The target is the RSAM protein of the CGCGG family, from Natrinema.

Target sequence: MTEDVSGVEPVTRGEHDASWSANLEGPEHAMDRDLIVEQAKDAIVATTAGYHVNLVTHGDHGHPETYLWDELEAAFDGLRLEYVDQCGCGGHVTRAHVLEE

Starting binder sequence: LEEELKRALREIVYEAVGPSPEGERELTRYMRIAETPEELLNDIVNFIEYHAENMPKARARALKRLEEMREWIKERFEAYKIERAARKAAQ

Every structure and effect described here came from computational prediction, and none was measured.

## Candidate 1: R25A, E26K, E39R

Given R25A, E26K and E39R, the variant was expected to bind less well than the baseline, which was the starting design. In that design's second helix, R25 lay against target C89 and E26 hydrogen-bonded to target N23. E39, in the third helix, touched target S19 and hydrogen-bonded to target H52 and N54.

The variant could not be placed reliably, so its contacts were unknown. Replacing hydrogen-bond acceptors with positively charged donors may have spoiled the polar pairings, though no single change could be blamed. The baseline stayed.

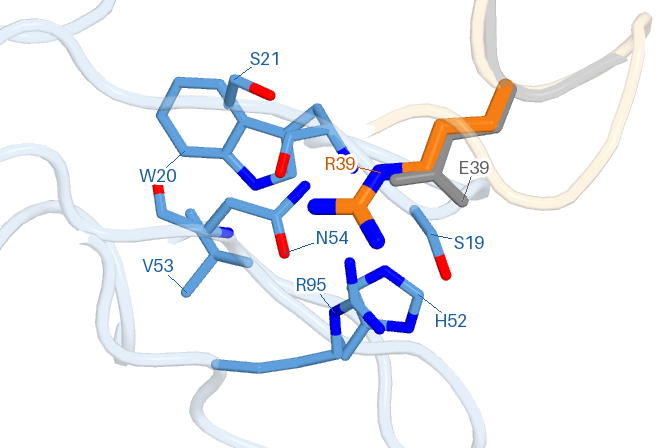
E39R laid onto the earlier design's pose near target S19, H52 and N54, with the old side chain gray, the new one orange and target residues blue. The close-ups each come from a single predicted structure, whose polar contacts are dashed; the text counts only contacts that most of the models share.

## Candidate 2: R32M, A60E

With R32M and A60E, engagement with the target likely remained steady. R32, in the second helix, gave up a salt bridge to target D85, and the methionine settled against target C87 instead. Position 60, in the fourth helix, had no lasting contact either way. A nonpolar contact may have offset the lost charge pair. Neither change was kept.

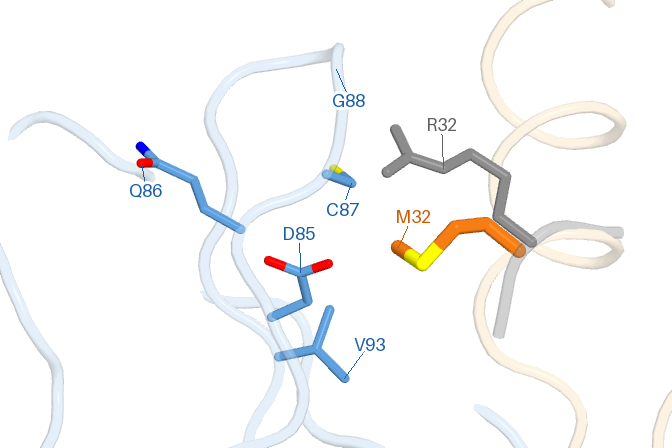
R32M beside target D85, C87 and G88.

## Candidate 3: R29A, E53Y

According to the prediction, the R29A and E53Y variant bound about as well as the baseline. R29, in the second helix, had formed a salt bridge with target E25 and leaned on target V56 and C87, all of which alanine lost. At loop position 53, tyrosine still lay against target R13 but lacked the glutamate's salt bridge. Binder E39 also lost touch with target S19. The changes could have been individually harmless or could have cancelled out, and the baseline stood.

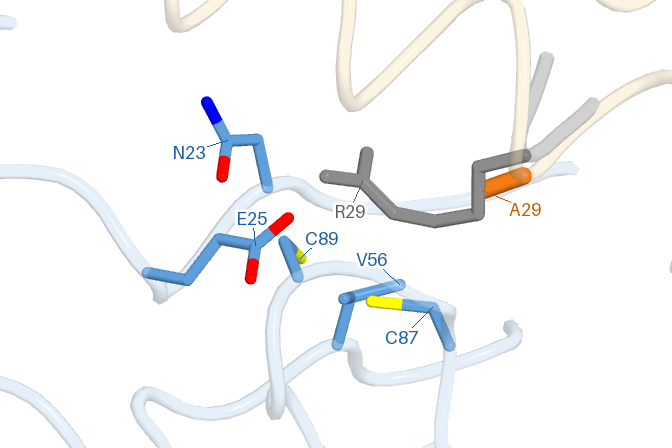
R29A near target E25, V56 and C87.

## Candidate 4: V13I, E53Y

The predicted verdict on V13I and E53Y was an improvement. Binder position 13, in the first helix, made no steady contact as either residue, while Y53 again rested on target R13. An aromatic ring can lie flat against arginine's charged group, which may have repaid the lost salt bridge. The larger isoleucine might also have helped the binder's own fold, so the credit remained shared. Both changes entered the baseline.

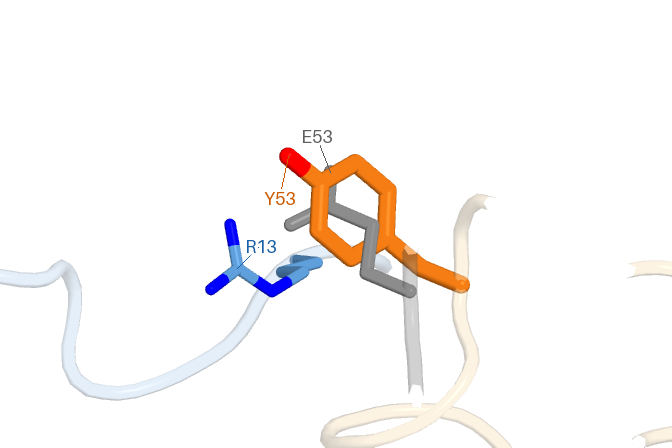
E53Y beside target R13.

## Candidate 5: R29N, I33E, E35N

R29N, I33E and E35N in the binder greatly weakened predicted binding, leaving no trustworthy placement. R29 had engaged target E25 and V56. I33, in the second helix, had nestled against target N54 and V93, with a backbone hydrogen bond to target R95. Loop residue E35 had formed a salt bridge with that same arginine.

Burying a charge beside valine is usually costly, making I33E a plausible culprit, but the other changes also removed charge pairs. The candidate was dropped.

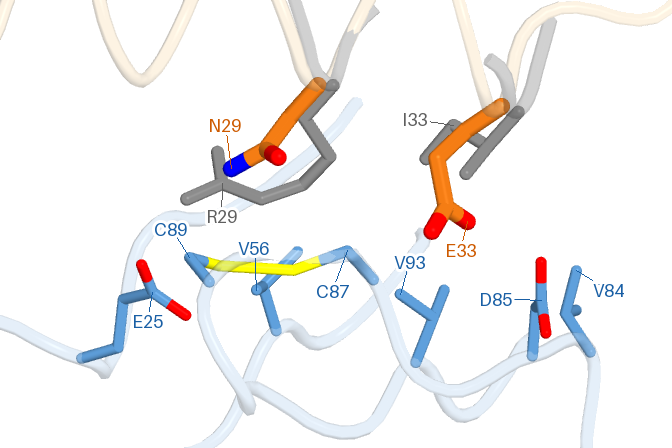
I33E and R29N laid onto the earlier design's pose, near target E25, V56, V84 and V93.

## Candidate 6: R29W, R32H, E39R

Given R29W, R32H and E39R, the variant was expected to fall far short of the baseline. The original residues had supplied salt bridges to target E25 and D85 and hydrogen bonds to target H52 and N54. No dependable model of the new complex emerged, as with the earlier candidate carrying E39R. That recurrence cast suspicion on arginine at binder position 39, although the bulky tryptophan could also have interfered. Nothing was carried forward.

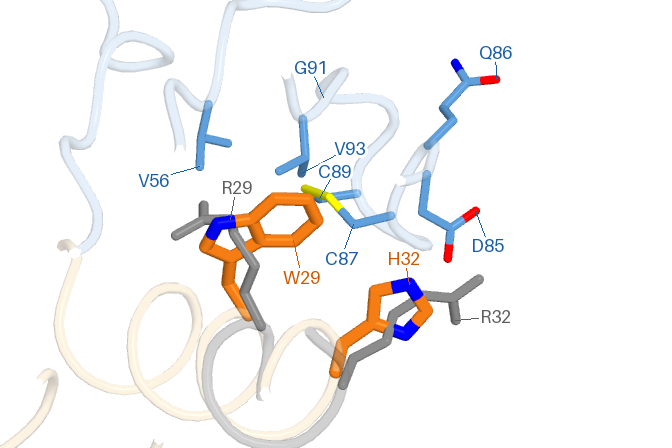
R29W and R32H laid onto the earlier design's pose, near target V56, D85 and C87.

## Candidate 7: E15L, E35L, T36S

With E15L, E35L and T36S, engagement with the target likely intensified. Only position 35 touched the target consistently. Leucine there lost the salt bridge to target R95 but stayed against that residue and also reached target H52. A histidine ring and an arginine's hydrocarbon stem can both accommodate a nonpolar neighbour. Position 15 in the first helix or position 36 in the loop may have contributed indirectly. All three changes joined the baseline.

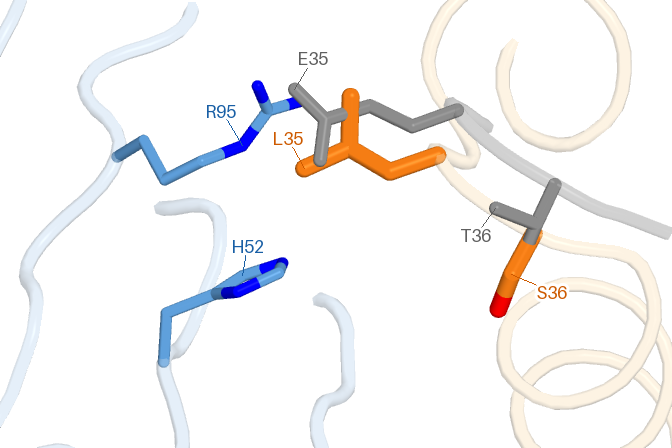
E35L and T36S near target H52 and R95.

## Candidate 8: E83A

According to the prediction, E83A bound essentially no differently from the baseline. This fourth-helix position had no steady target contact before or after, which fit the neutral result. Elsewhere, binder Y50 lost a backbone hydrogen bond to target R13 without evident cost. The change was not retained.

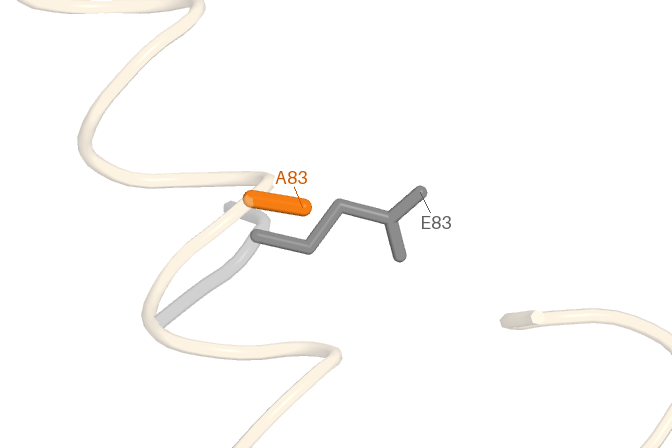
E83A, with no target residue close enough to be drawn.

## Candidate 9: R29N

R29N amounted to a predicted setback. The shorter, neutral asparagine only grazed target E25, V56 and C87, losing the arginine's salt bridge and its firm contact with V56. Binder I33 gained contact with target V93, but binder E26 lost its hydrogen bond to target N23. The amide may have brought a polar group near a partly nonpolar patch without finding a good partner. The baseline kept R29.

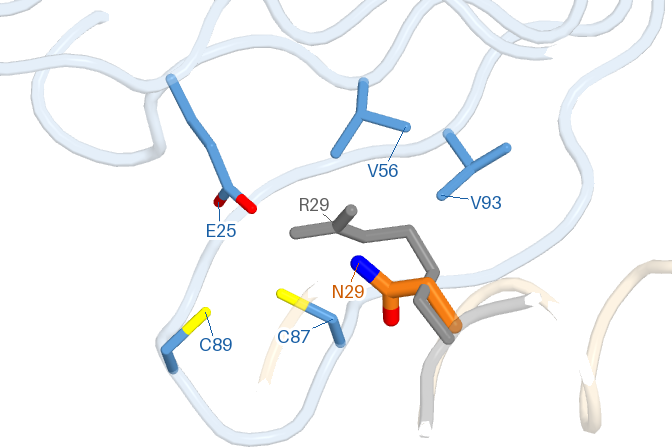
R29N near target E25, V56 and C87.

## Candidate 10: R29A, M55N, A79K

Together, R29A, M55N and A79K weakened binding in the model. Alanine again shed the contacts with target E25 and V56, while binder I33 traded target V84 for V93. Neither loop position 55 nor fourth-helix position 79 held a target contact. Since R29A had already appeared in a neutral candidate, the other changes might have mattered through the binder's fold, but the contacts did not settle this. The baseline was unchanged.

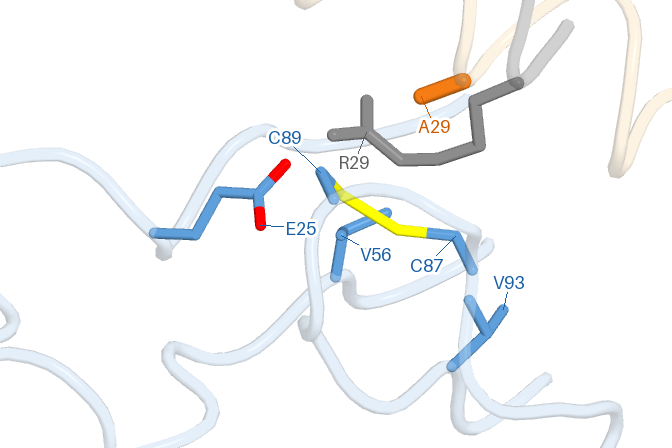
R29A near target E25, V56, C87 and V93.

## Candidate 11: R29A, L40F

Given R29A and L40F, the variant was expected to surpass the baseline. A29 only brushed target C87, and position 40, in the third helix, had no steady target contact as either residue. Binder Y30 gained a hydrogen bond to the backbone of target N23, and binder I33 gained contact with target V93. Meanwhile, binder R32 lost its salt bridge to target D85.

Phenylalanine may have adjusted the binder's interior, helping the second helix seat itself with a small residue at 29. Given its mixed history, R29A could not be called beneficial on its own. Both changes were adopted.

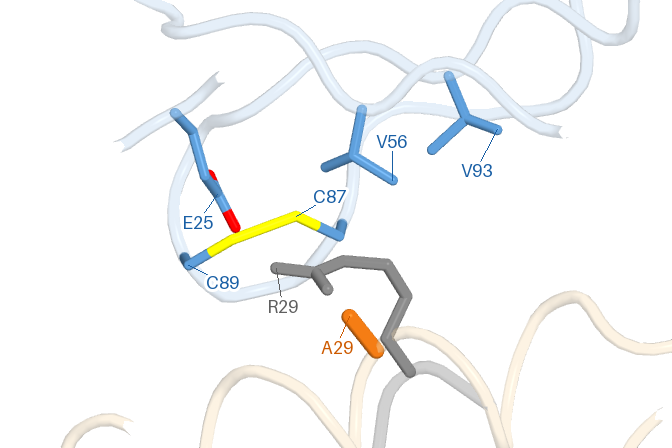
R29A beside target V56, C87 and C89.

## Candidate 12: N42H

The N42H variant's engagement with the target likely held level. In the third helix, N42 had hydrogen-bonded to the backbone of target S19. Histidine instead hydrogen-bonded to target H16 and lay against target A18 and W20. Binder E39 and N46 also gained contacts with target H52 and H16, respectively. The broader footprint apparently only compensated for what was lost, and N42 stayed.

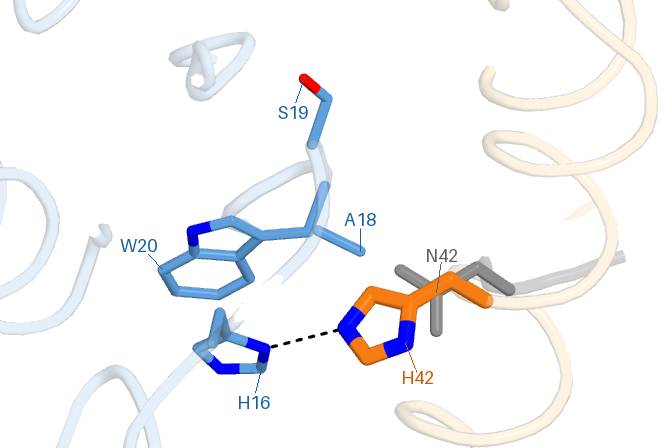
N42H among target H16, A18, S19 and W20.

## Candidate 13: R32L, E39Q

According to the prediction, the R32L and E39Q variant bound far worse than the baseline. R32 had only skimmed target G88, so leucine's lack of contact there seemed a small loss. Q39 kept the hydrogen bond to target H52 but lost the bond to N54 and the contact with S19. Binder L35 also came away from target H52.

Glutamine is nearly the shape of glutamate, but it is neutral and swaps an accepting oxygen for a donor group. This suggested that the site favored a carboxylate, though E39Q was not tested alone. Both changes were discarded.

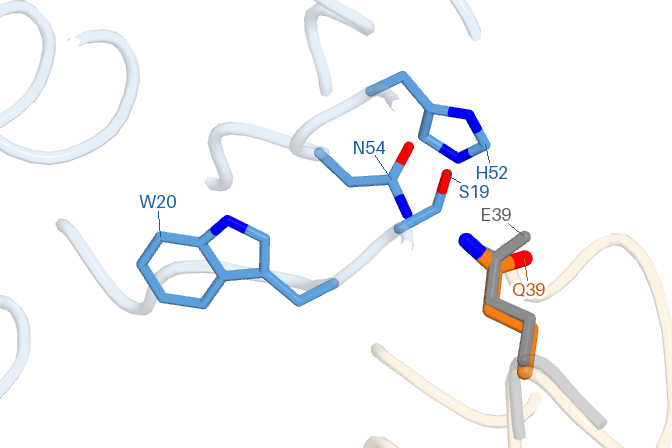
E39Q near target S19, H52 and N54.

## Candidate 14: I33F, Y53Q

For I33F and Y53Q, the computed result was a large setback. F33 kept its backbone hydrogen bond to target R95 and its contacts with V84 and V93, but left N54 and reached D85 and C87. Q53 touched and hydrogen-bonded to target R13. Elsewhere, binder Y30 and Y50 lost their hydrogen bonds involving target N23 and R13, respectively.

The larger ring at 33 may have unsettled the fit, or glutamine may have been a poor substitute for the ring at 53. The baseline remained in place.

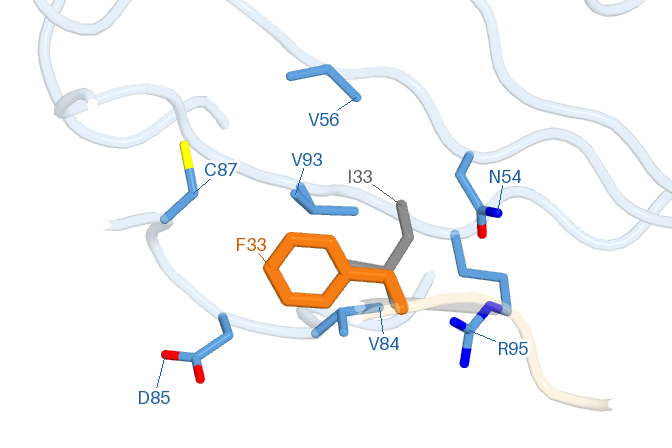
I33F among target N54, V84, D85, C87 and V93.

## Candidate 15: Y53A

Y53A in the binder reduced predicted binding. Tyrosine had rested against target R13, which alanine could scarcely reach. Because this change stood alone, it showed that the tyrosine side chain contributed in the model, probably by offering the arginine a broad, flat surface. Y53 was retained.

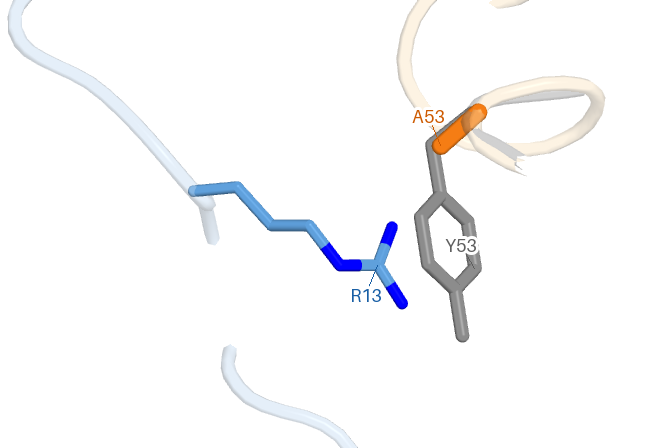
Y53A beside target R13.

## Candidate 16: L35G, R84P

Given L35G and R84P, the variant was expected to trail the baseline by a wide margin. Glycine lost the leucine's contacts with target H52 and R95, and proline removed a salt bridge between binder R84, in the fourth helix, and target D85. Glycine also loosens loops and proline disrupts helices, so either change could have harmed the fold as well as the interface. Neither was kept.

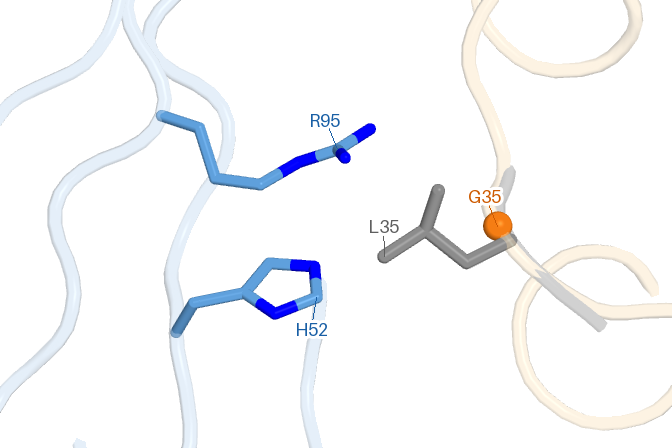
L35G near target H52 and R95.

## Candidate 17: E26N, E39Y

With E26N and E39Y, engagement with the target likely faded sharply. E26 had hydrogen-bonded to target N23, and E39 to target H52 and N54. The variant's position on the target was too uncertain to assign contacts. Asparagine may have been too short at 26, and tyrosine too bulky for the polar site at 39. The baseline kept both glutamates.

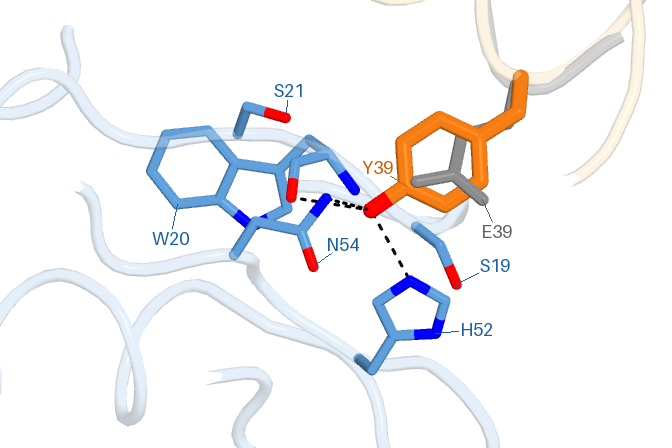
E39Y laid onto the earlier design's pose, near target S19, H52 and N54.

## Candidate 18: Y30F, E39W, Y53L

According to the prediction, the Y30F, E39W and Y53L variant bound much more weakly than the baseline, and the binder shifted on the target. F30, in the second helix, touched target S21, A22, N23 and V56 but lacked tyrosine's hydrogen bond to the N23 backbone. W39 lay against target N54 and V84 without the glutamate's hydrogen bonds, and L53 lost target R13.

Binder I33 left target N54 and V84 for C87, and binder E26 lost its bond to target N23. New contacts from binder Y50 to target G14 and binder K88 to target Q86 evidently did not compensate. The lost polar groups may have helped hold the binder in register. The candidate was set aside.

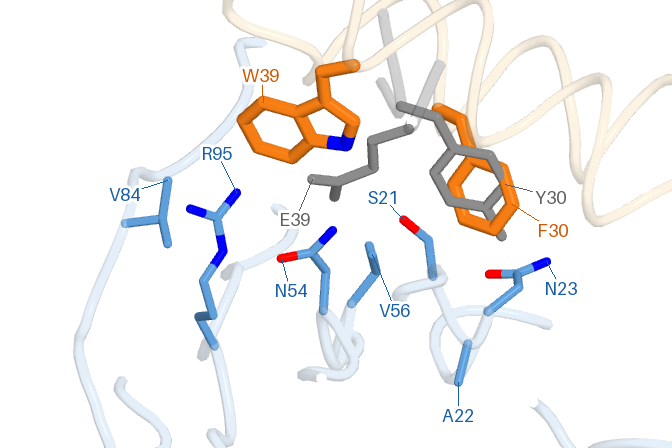
Y30F and E39W near target S21, N23, N54 and V56.

## Candidate 19: R32M

The predicted verdict on R32M alone was an improvement. Methionine, like the arginine, made only glancing contact with target G88, but binder K88 in the fourth helix gained a salt bridge to target D85. Removing a nearby positive charge may have made that pairing easier. R32M had been neutral alongside A60E, when R32 still had its own salt bridge to lose, so its value seemed to depend on context. It became part of the baseline.

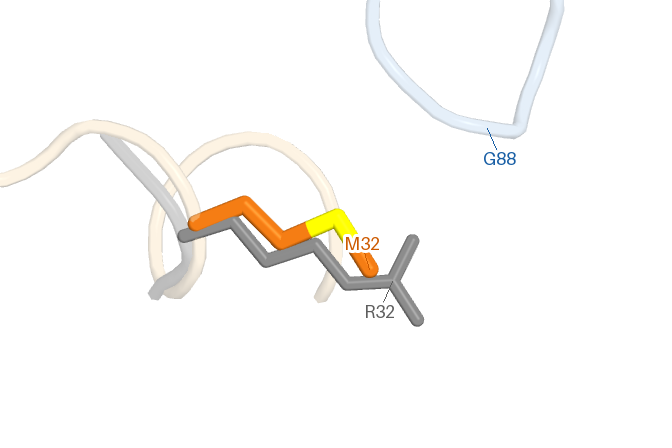
R32M near target G88.

## What the predictions favored

The best design overall was candidate 19, carrying V13I, E15L, R29A, R32M, E35L, T36S, L40F and E53Y. It was predicted to bind far better than the starting design, with a confidently modelled interface.

Final binder sequence: LEEELKRALREIIYLAVGPSPEGERELTAYMMIALSPEEFLNDIVNFIEYHAYNMPKARARALKRLEEMREWIKERFEAYKIERAARKAAQ

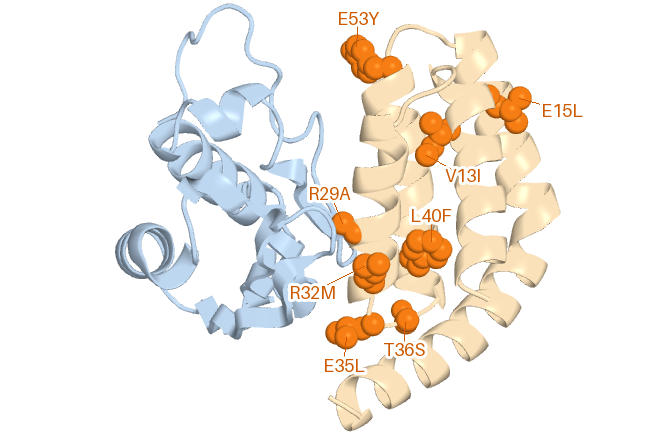
The whole final complex, with the target pale blue, the binder pale orange and side chains that differ from the start as orange spheres.

The predictions favored a polar network along the target's strands and an adjoining loop. Binder E39 hydrogen-bonded to target H52 and N54, E26 and Y30 to target N23, D43 to target S21, and N42 to the backbone of target S19. Every candidate that replaced E39 fared worse, though each carried other changes too.

Beside this network, they favored medium-sized aliphatic residues, with binder I33 against target N54, V84 and V93, and L35 against target R95. Target R13 suited aromatic partners, binder Y50 and Y53, with Y50 also hydrogen-bonding to the backbone of target P10. Around target C87 and D85, the favored arrangement was a small A29, accompanied by F40, and an uncharged M32, with binder K88 supplying the salt bridge.

The predictions argued most directly against asparagine at binder position 29 and alanine at 53. On the evidence of combined changes, they also discouraged replacing the carboxylates at 26 and 39, putting a charge or a large ring at 33, and pairing glycine at 35 with proline at 84.